# An antibody Fv against a cyanobacterial acylphosphatase

The target was an acylphosphatase from Cyanobacteriota.

Target sequence: MEQIRAVIHGTVQGVGFRYHTCQTAQQLKVKGFVRNQPDATVEIVAMGTSDQLKALLHWAHQGPVGARVIGVETEPYVGSAHFDGFTIER

Starting heavy and light chains, each numbered sequentially: VH: EVQLVQSGAEVKKPGSSVKVSCKASGGSFRFNAISWVRQAPGQGLEWMGGINLVLGKANYAQKFQGRVTITADESTSTAYMELSSLRSEDTAVYYCARSLDDTYGARSWGQGTLVTVSS VL: NFMLTQPHSVSESPGKTVTISCTRSSGSFDSKFLYWYQQRPGSAPTTVIYRANKRPSGVPDRFSGSIDSSSNSASLTISGLKTEDEADYYCQSLDTSTLLQVFGGGTKLTVL

The predicted pose of the binder on its target:
Amino acid sequence: MEQIRAVIHGTVQGVGFRYHTCQTAQQLKVKGFVRNQPDATVEIVAMGTSDQLKALLHWAHQGPVGARVIGVETEPYVGSAHFDGFTIER
Amino acid sequence: EVQLVQSGAEVKKPGSSVKVSCKASGGSFRFNAISWVRQAPGQGLEWMGGINLVLGKANYAQKFQGRVTITADESTSTAYMELSSLRSEDTAVYYCARSLDDTYGARSWGQGTLVTVSS
Amino acid sequence: NFMLTQPHSVSESPGKTVTISCTRSSGSFDSKFLYWYQQRPGSAPTTVIYRANKRPSGVPDRFSGSIDSSSNSASLTISGLKTEDEADYYCQSLDTSTLLQVFGGGTKLTVL
Repeated sequence: MEQIRAVIHGTVQGVGFRYHTCQTAQQLKVKGFVRNQPDATVEIVAMGTSDQLKALLHWAHQGPVGARVIGVETEPYVGSAHFDGFTIER
Repeated sequence: EVQLVQSGAEVKKPGSSVKVSCKASGGSFRFNAISWVRQAPGQGLEWMGGINLVLGKANYAQKFQGRVTITADESTSTAYMELSSLRSEDTAVYYCARSLDDTYGARSWGQGTLVTVSS
Repeated sequence: NFMLTQPHSVSESPGKTVTISCTRSSGSFDSKFLYWYQQRPGSAPTTVIYRANKRPSGVPDRFSGSIDSSSNSASLTISGLKTEDEADYYCQSLDTSTLLQVFGGGTKLTVL
């Protein structure tokens, strides 16, 4: 099991990004959360196997219809939080 | 910290190919990107291309399109750069660098691999 | 496509402050895609600034970065210069239309 933090850059807020991330993560059985950030980016914190996380990040490079993703910044997540599922956070 | 260790120096004849390896340790190799940058003697840094390890997709600078191939083996945490049809102008130090994805600059660098092309 | 232009060389005395410029020929800098590298003679580059103004672990706080949108230039500032700062410095940014990387030509810093 691994934990990552990804920040999604581009035209990514107001286009259904959080909703579709949540659906994709739940289908992949990835735990964590997604939220909008004040700088117009989307933050994903995710916990799963390497393959599950890779699949989620692969999707995030494209995003939903209407999004324009220009970068996906991924680094290890150093938080100690437990996740019961995948949620949208504020 | 991610550490990048490259294969040793090589001497090549014109027209041949070279394949340089770049082994990563520490960090999240499979979620990042590896770039290749070269530096001819007395010259600046020149981006050749890179591979996004999430997408499994390589991108190349136009100057090198058709001559360079960048690949990765996730099981060994090793990236490779192969440059074909070598000429004397390809004499340079070749660096690998790790970035967060292929749209960001380097966060760490390998030690460099000198490739000398001479007859 | 765009170019990143740096002065060929700068020099300054130990203890003083130097600024190295990086001017973008077209389009605006995006701070998320602006990096500075230090290369000492005979050594591999190392990253001293990422995302315009952030320092990797181990890089002293006397290294700082900024963007001046009015001149469309980025700056690397090194205060309290030490002889060990003598190196080549490169800026790098992204062509957002092609997602290809662009390096500046490099600046040789001499500490006299």

All structures and effects on binding described here were predicted by computation, and none was measured in a laboratory.

## CDR-H2 and CDR-H1 against helix and strands

Following mutation of heavy Val54 to Phe, the complex showed severely impaired predicted binding relative to the starting design. In CDR-H2, the valine had rested against Leu57, His58 and His61 on a target helix, whereas the phenylalanine reached only Leu57. Heavy Arg30 also switched its salt bridge from target Asp51 to Glu2. The ring probably fitted poorly where a compact, branched side chain had sat, and the starting design remained the incumbent, or best design so far.

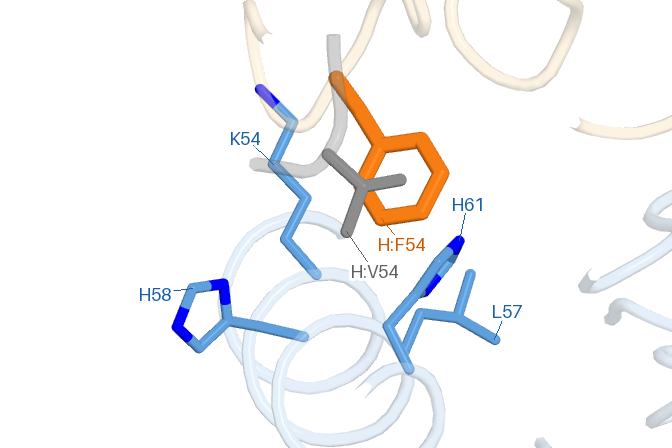
Heavy Val54 to Phe, with the old side chain in gray, the new one in orange, and target Lys54, Leu57, His58 and His61 in blue. In every panel, a dashed line is a polar contact in that particular model; a bond that most other predictions lack is treated as absent in the text.

Our calculations indicated that heavy Leu55 to Tyr strongly disfavored complex formation. This neighboring CDR-H2 leucine had lain against target His58 and His61. The variant could not be placed reliably on the target, so the tyrosine's contacts were unknown, although a rigid aromatic ring may have suited the site less well than leucine. The incumbent stood.

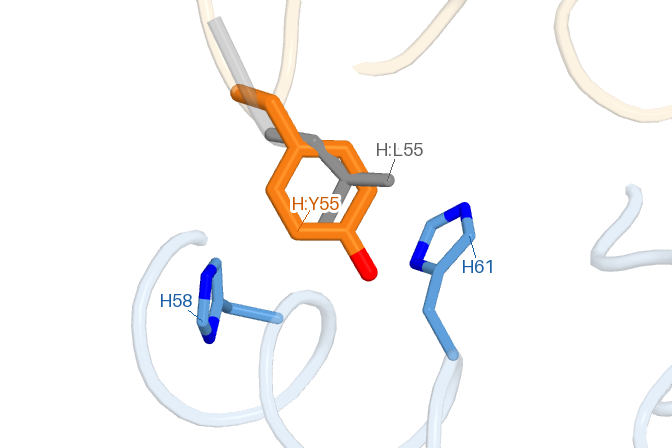
Heavy Leu55 to Tyr, shown with target His58 and His61.

Changing heavy Ser28 to Phe increased the binder's predicted affinity. The small CDR-H1 serine had only grazed target Pro76, while the phenylalanine lay across Ile4, Thr74, Glu75 and Pro76 on the target's strands. The gain plausibly came from burying nonpolar surface that serine was too short to cover. This variant became the incumbent.

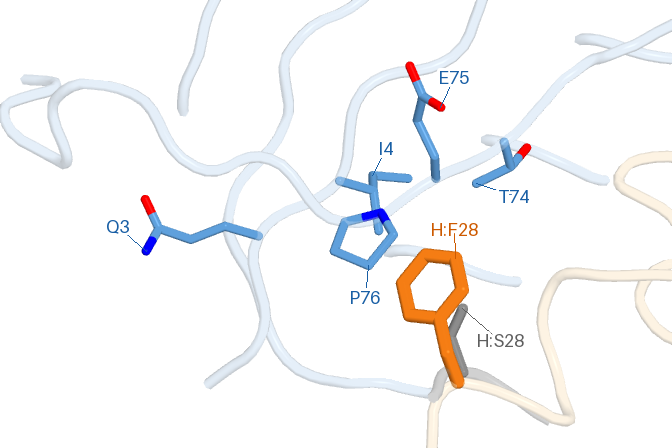
Heavy Ser28 to Phe, with target Gln3, Ile4, Thr74, Glu75 and Pro76.

After mutation of heavy Val54 to Trp, the modelled complex showed greatly weakened binding. The indole kept contact with target Leu57 and His61 and reached Val72, while a backbone hydrogen bond replaced the packing against His58. Other hydrogen bonds formed, but those from heavy Asn32 to target Thr74 and from heavy Asn52 to target His61 were lost. Accommodating the ring seemed to disturb the surrounding fit, and the mutation was discarded.

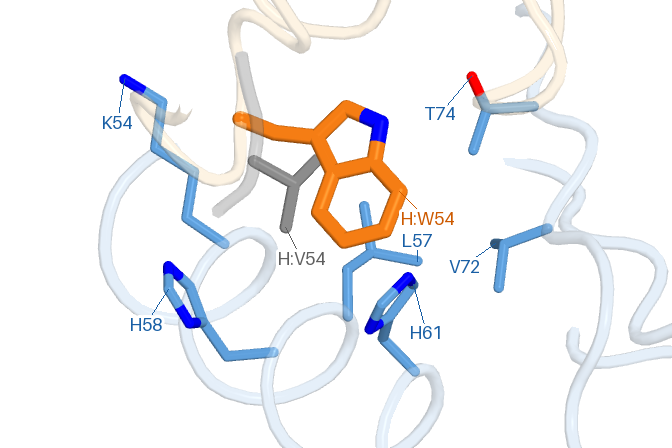
Heavy Val54 to Trp, with target Leu57, His58, His61, Val72 and Thr74.

## Polar contacts of the heavy chain

The calculations indicated that heavy Asp101 to Thr was roughly neutral toward complex formation. Like the aspartate, the CDR-H3 threonine touched target Val72 and hydrogen-bonded to its backbone. It added a contact with target Glu73, while heavy Phe31 lost touch with target Glu2. A negative charge therefore appeared dispensable here, but with nothing clearly gained the incumbent kept its aspartate.

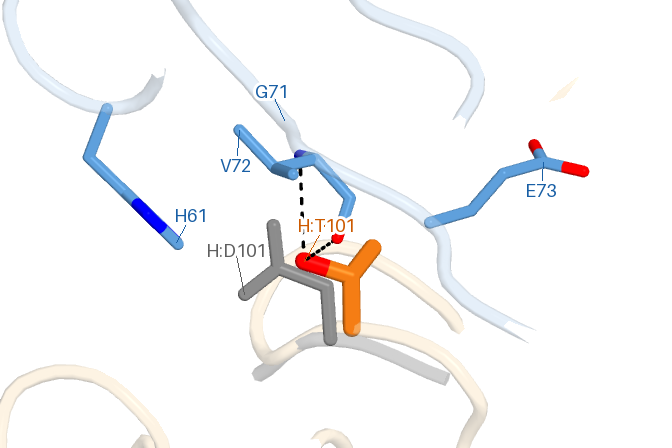
Heavy Asp101 to Thr, with target His61, Gly71, Val72 and Glu73.

Changing heavy Arg30 to Tyr decreased the predicted affinity. In the incumbent, this CDR-H1 arginine formed a salt bridge with target Glu2 and a hydrogen bond with Ser50. Tyrosine still leaned on Ser50 but made neither polar interaction, and farther away heavy Asp101 and Tyr104 lost their hydrogen bonds to the target. A long cation probably complemented this acidic spot better than a neutral ring, and the arginine stayed.

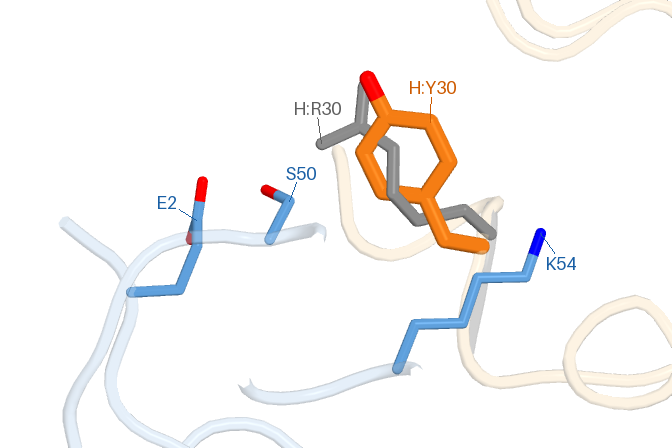
Heavy Arg30 to Tyr, with target Glu2, Ser50 and Lys54.

Following mutation of heavy Asn32 to Lys, the complex showed impaired computed binding. Either CDR-H1 side chain hydrogen-bonded to the backbone of target Thr74, so the local contact did not explain the difference. The cost may have arisen in CDR-H3, where heavy Asp101 lost its hydrogen bond to target Val72 and approached the like-charged Glu73, and heavy Tyr104 lost its bond to target His9. The asparagine was retained.

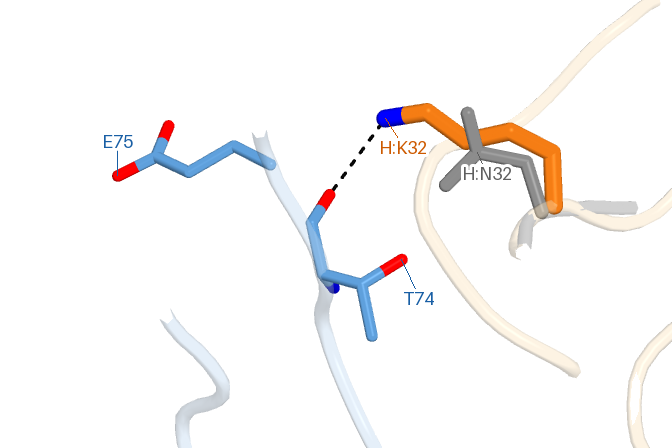
Heavy Asn32 to Lys, with target Thr74 and Glu75.

## The surface around target Leu57

Our calculations indicated that heavy Val54 to Met strongly disfavored complex formation. Methionine preserved the valine's contacts with target Leu57, His58 and His61 and added Lys54. However, heavy Leu53 lost its backbone hydrogen bond to that lysine, and heavy Phe31 drew away from target Glu2 and Ser50. Together with the aromatic variants, this suggested that the site had little room for a larger side chain, even a flexible one. The incumbent was unchanged.

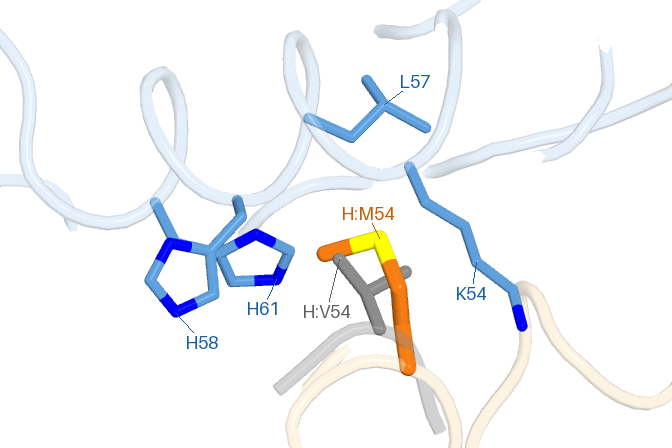
Heavy Val54 to Met, with target Lys54, Leu57, His58 and His61.

Changing heavy Phe31 to Gln sharply decreased the predicted affinity. This CDR-H1 ring had nestled between the target's helix and strands, touching Glu2, Ile4, Ser50, Leu53, Lys54, Leu57 and Thr74. No dependable bound arrangement emerged for the variant. A polar amide was presumably a poor substitute for a ring among isoleucine and leucine side chains, and the phenylalanine was kept.

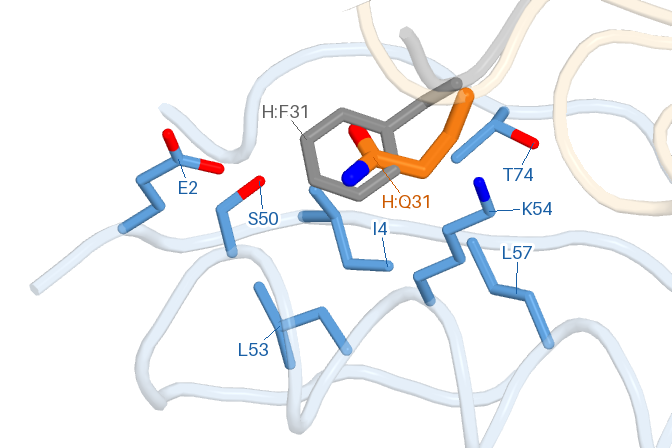
Heavy Phe31 to Gln, with target Glu2, Ile4, Ser50, Leu53, Lys54, Leu57 and Thr74.

## The target carboxylates Glu73 and Glu2

Following mutation of light Arg51 to Lys, the complex showed improved predicted binding. Arginine and lysine alike formed a salt bridge from CDR-L2 to target Glu73, and the only change in contacts elsewhere was that heavy Phe31 no longer touched target Ser50. The contacts thus offered no clear reason for the gain. The variant became the incumbent, carrying heavy Phe28 and light Lys51.

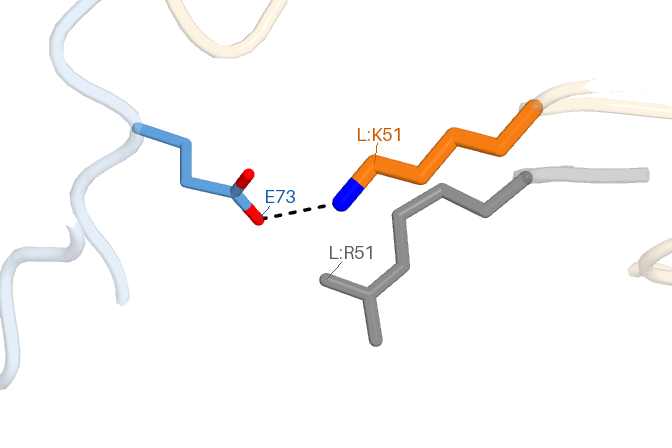
Light Arg51 to Lys, with target Glu73.

By our calculations, heavy Phe28 to Arg disfavored complex formation. Arginine gained a salt bridge with target Glu2 and still touched Pro76, but gave up the ring's contacts with Ile4, Thr74 and Glu75. Heavy Phe31 also lost contact with target Glu2, and heavy Leu53 lost its backbone hydrogen bond to target Lys54. In this background the ion pair apparently did not repay those losses, and the incumbent stood.

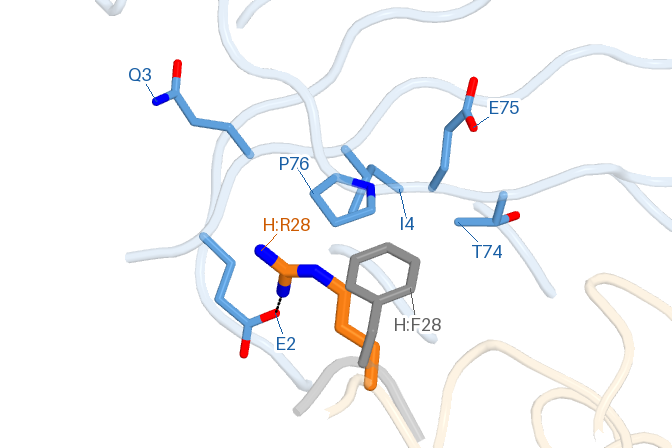
Heavy Phe28 to Arg, with target Glu2, Ile4, Thr74, Glu75 and Pro76.

Changing heavy Phe28 to Lys lowered the expected affinity. Lysine lay against target Glu2 and formed a salt bridge with it, leaving the whole patch that the ring had covered. Heavy Phe31 and Leu53 suffered the same losses as with arginine. Salt bridges at a protein surface compete with water, which may explain why this one compensated poorly. The mutation was not carried forward.

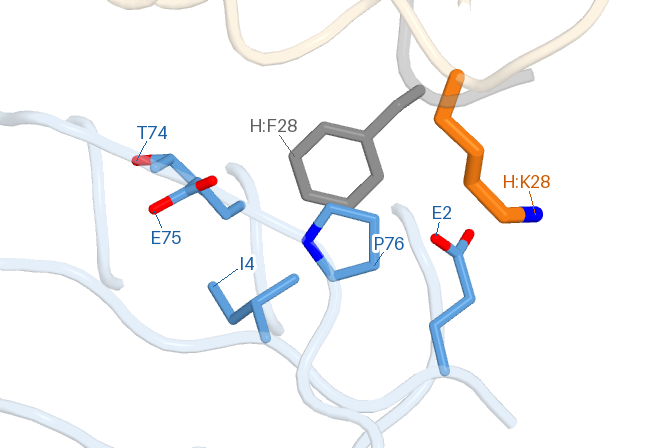
Heavy Phe28 to Lys, with target Glu2, Ile4, Thr74, Glu75 and Pro76.

After mutation of heavy Phe31 to Lys, the modelled complex showed severely impaired binding. Lysine paired with target Glu2, hydrogen-bonded to Ser50 and stayed against Ile4 and Leu57, but no longer met Leu53, Lys54 or Thr74. Heavy Arg30 shifted its salt bridge from target Glu2 to Asp51. As with glutamine, the likely problem was the loss of a broad hydrophobic side chain, and the incumbent kept its phenylalanine.

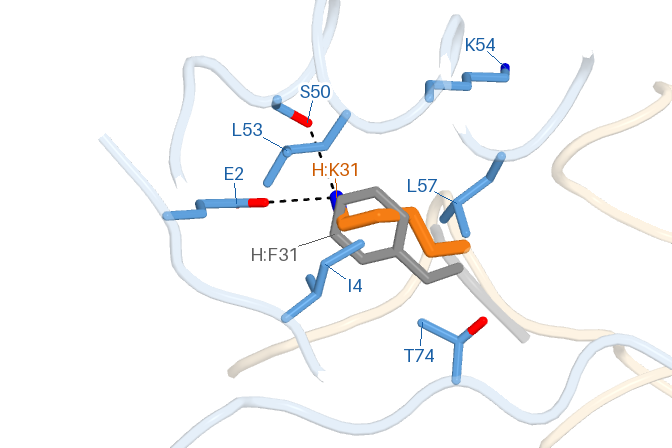
Heavy Phe31 to Lys, with target Glu2, Ile4, Ser50, Leu53, Lys54, Leu57 and Thr74.

## The target histidines

Our calculations indicated that heavy Leu55 to Phe strongly disfavored complex formation. The ring touched target His58 and His61 just as leucine had, so the contacts did not account for the penalty. Taken with the tyrosine variant, the result suggested a preference for an aliphatic shape here. The leucine remained.

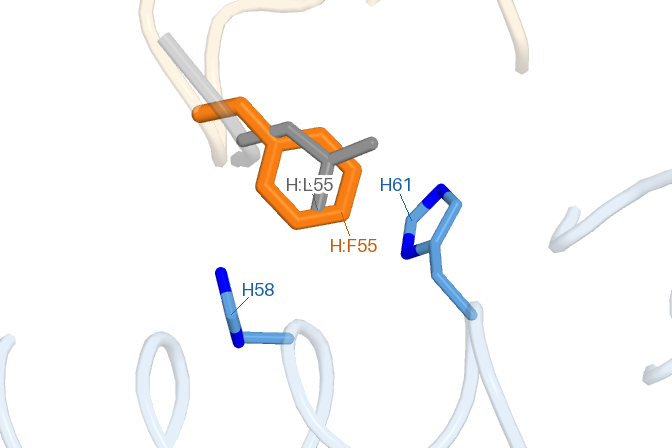
Heavy Leu55 to Phe, with target His58 and His61.

Changing heavy Tyr104 to Phe increased the predicted affinity. In the incumbent, this CDR-H3 tyrosine lay against target Gly71 and Glu73 but lacked the hydrogen bond to His9 seen in the starting design. Phenylalanine kept those contacts and also settled against His9, while heavy Asp101 gained contact and a hydrogen bond with target His61. Removing a hydroxyl that had no partner on the target may have let the loop seat better. This variant became the incumbent, adding heavy Phe104 to heavy Phe28 and light Lys51.

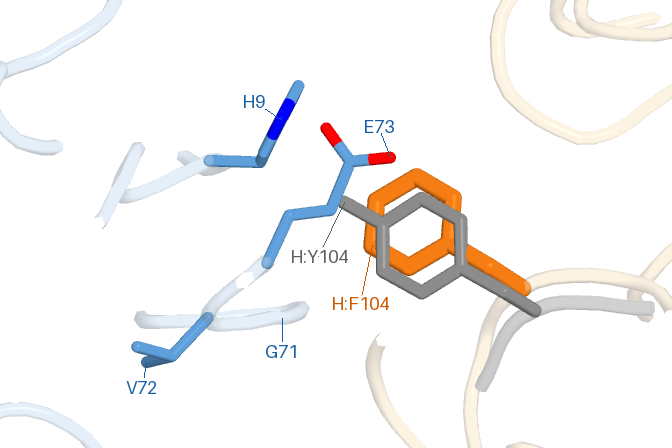
Heavy Tyr104 to Phe, with target His9, Gly71, Val72 and Glu73.

Following mutation of heavy Leu55 to Phe in this new incumbent, the complex showed impaired predicted binding. The penalty was smaller than before, yet still clear. Contact with target His58 and His61 again persisted and gave no explanation, leaving side-chain shape as a possible cause. The mutation was discarded.

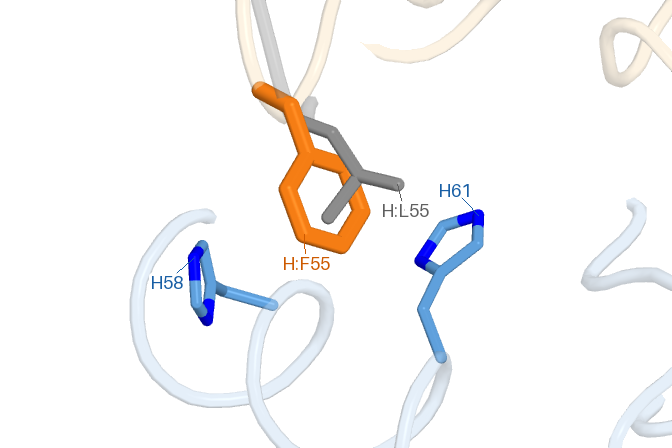
Heavy Leu55 to Phe, shown beside target His58 and His61.

## The strand surface around target Pro76

The calculations indicated that heavy Phe28 to Arg, now made alongside heavy Phe104, was about neutral toward complex formation. Arginine exchanged the ring's packing for a salt bridge with target Glu2. Heavy Arg30 moved from that glutamate to target Asp51, close to the like-charged Lys54. The contacts did not reveal why a previously costly mutation was now tolerated, but the balance between packing and charge appeared to depend on the rest of the binder. The incumbent was kept.

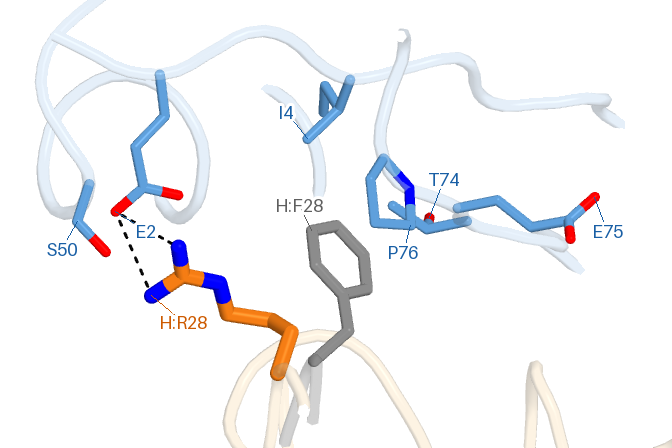
Heavy Phe28 to Arg, with target Glu2, Ile4, Ser50, Thr74, Glu75 and Pro76.

Changing heavy Phe28 to Tyr left the predicted affinity essentially unchanged. Tyrosine still covered target Ile4, Glu75 and Pro76 and added a hydrogen bond to the backbone of Gln3. It no longer touched Thr74, and heavy Phe31 lost contact with target Glu2. The shared aromatic ring probably supplied most of the benefit, and the phenylalanine stayed.

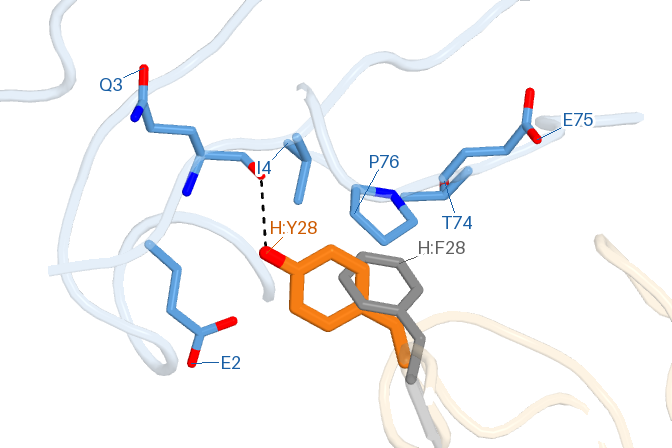
Heavy Phe28 to Tyr, with target Gln3, Ile4, Thr74, Glu75 and Pro76.

## The interface as a whole

The best design combined heavy Ser28 to Phe, light Arg51 to Lys and heavy Tyr104 to Phe. It was predicted to bind far better than the starting design, and its interface was modelled with confidence.

Final sequences: VH: EVQLVQSGAEVKKPGSSVKVSCKASGGFFRFNAISWVRQAPGQGLEWMGGINLVLGKANYAQKFQGRVTITADESTSTAYMELSSLRSEDTAVYYCARSLDDTFGARSWGQGTLVTVSS VL: NFMLTQPHSVSESPGKTVTISCTRSSGSFDSKFLYWYQQRPGSAPTTVIYKANKRPSGVPDRFSGSIDSSSNSASLTISGLKTEDEADYYCQSLDTSTLLQVFGGGTKLTVL

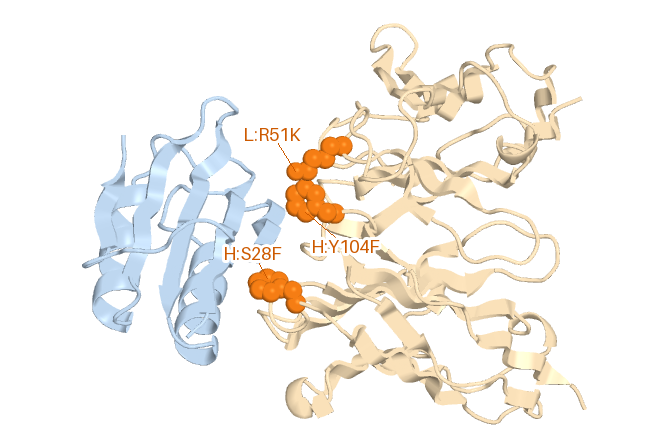
The whole final complex, with the target in pale blue, the binder in pale orange, and the changed side chains heavy Phe28, heavy Phe104 and light Lys51 as orange spheres.

The predictions favored aromatic rings over the target's strands and in the space between strands and helix. Heavy Phe31 appeared to anchor the interface among target Ile4, Leu53 and Leu57. Heavy position 28 was well served by phenylalanine or tyrosine over target Ile4 and Pro76, and heavy position 104 by phenylalanine beside target His9. Against the helix bearing target His58 and His61, the preference was for the smaller, branched aliphatic side chains of heavy Val54 and Leu55.

Around this packing, the predictions favored heavy Arg30 near target Glu2, light Lys51 opposite target Glu73, and short polar residues that bonded to the target's backbone: asparagine at heavy 32 and either aspartate or threonine at heavy 101. They argued most strongly against larger side chains at heavy 54, aromatic rings at heavy 55, and polar or charged replacements at heavy 31. Trading an aromatic ring for a salt bridge to target Glu2 was at best neutral in the predictions and usually costly.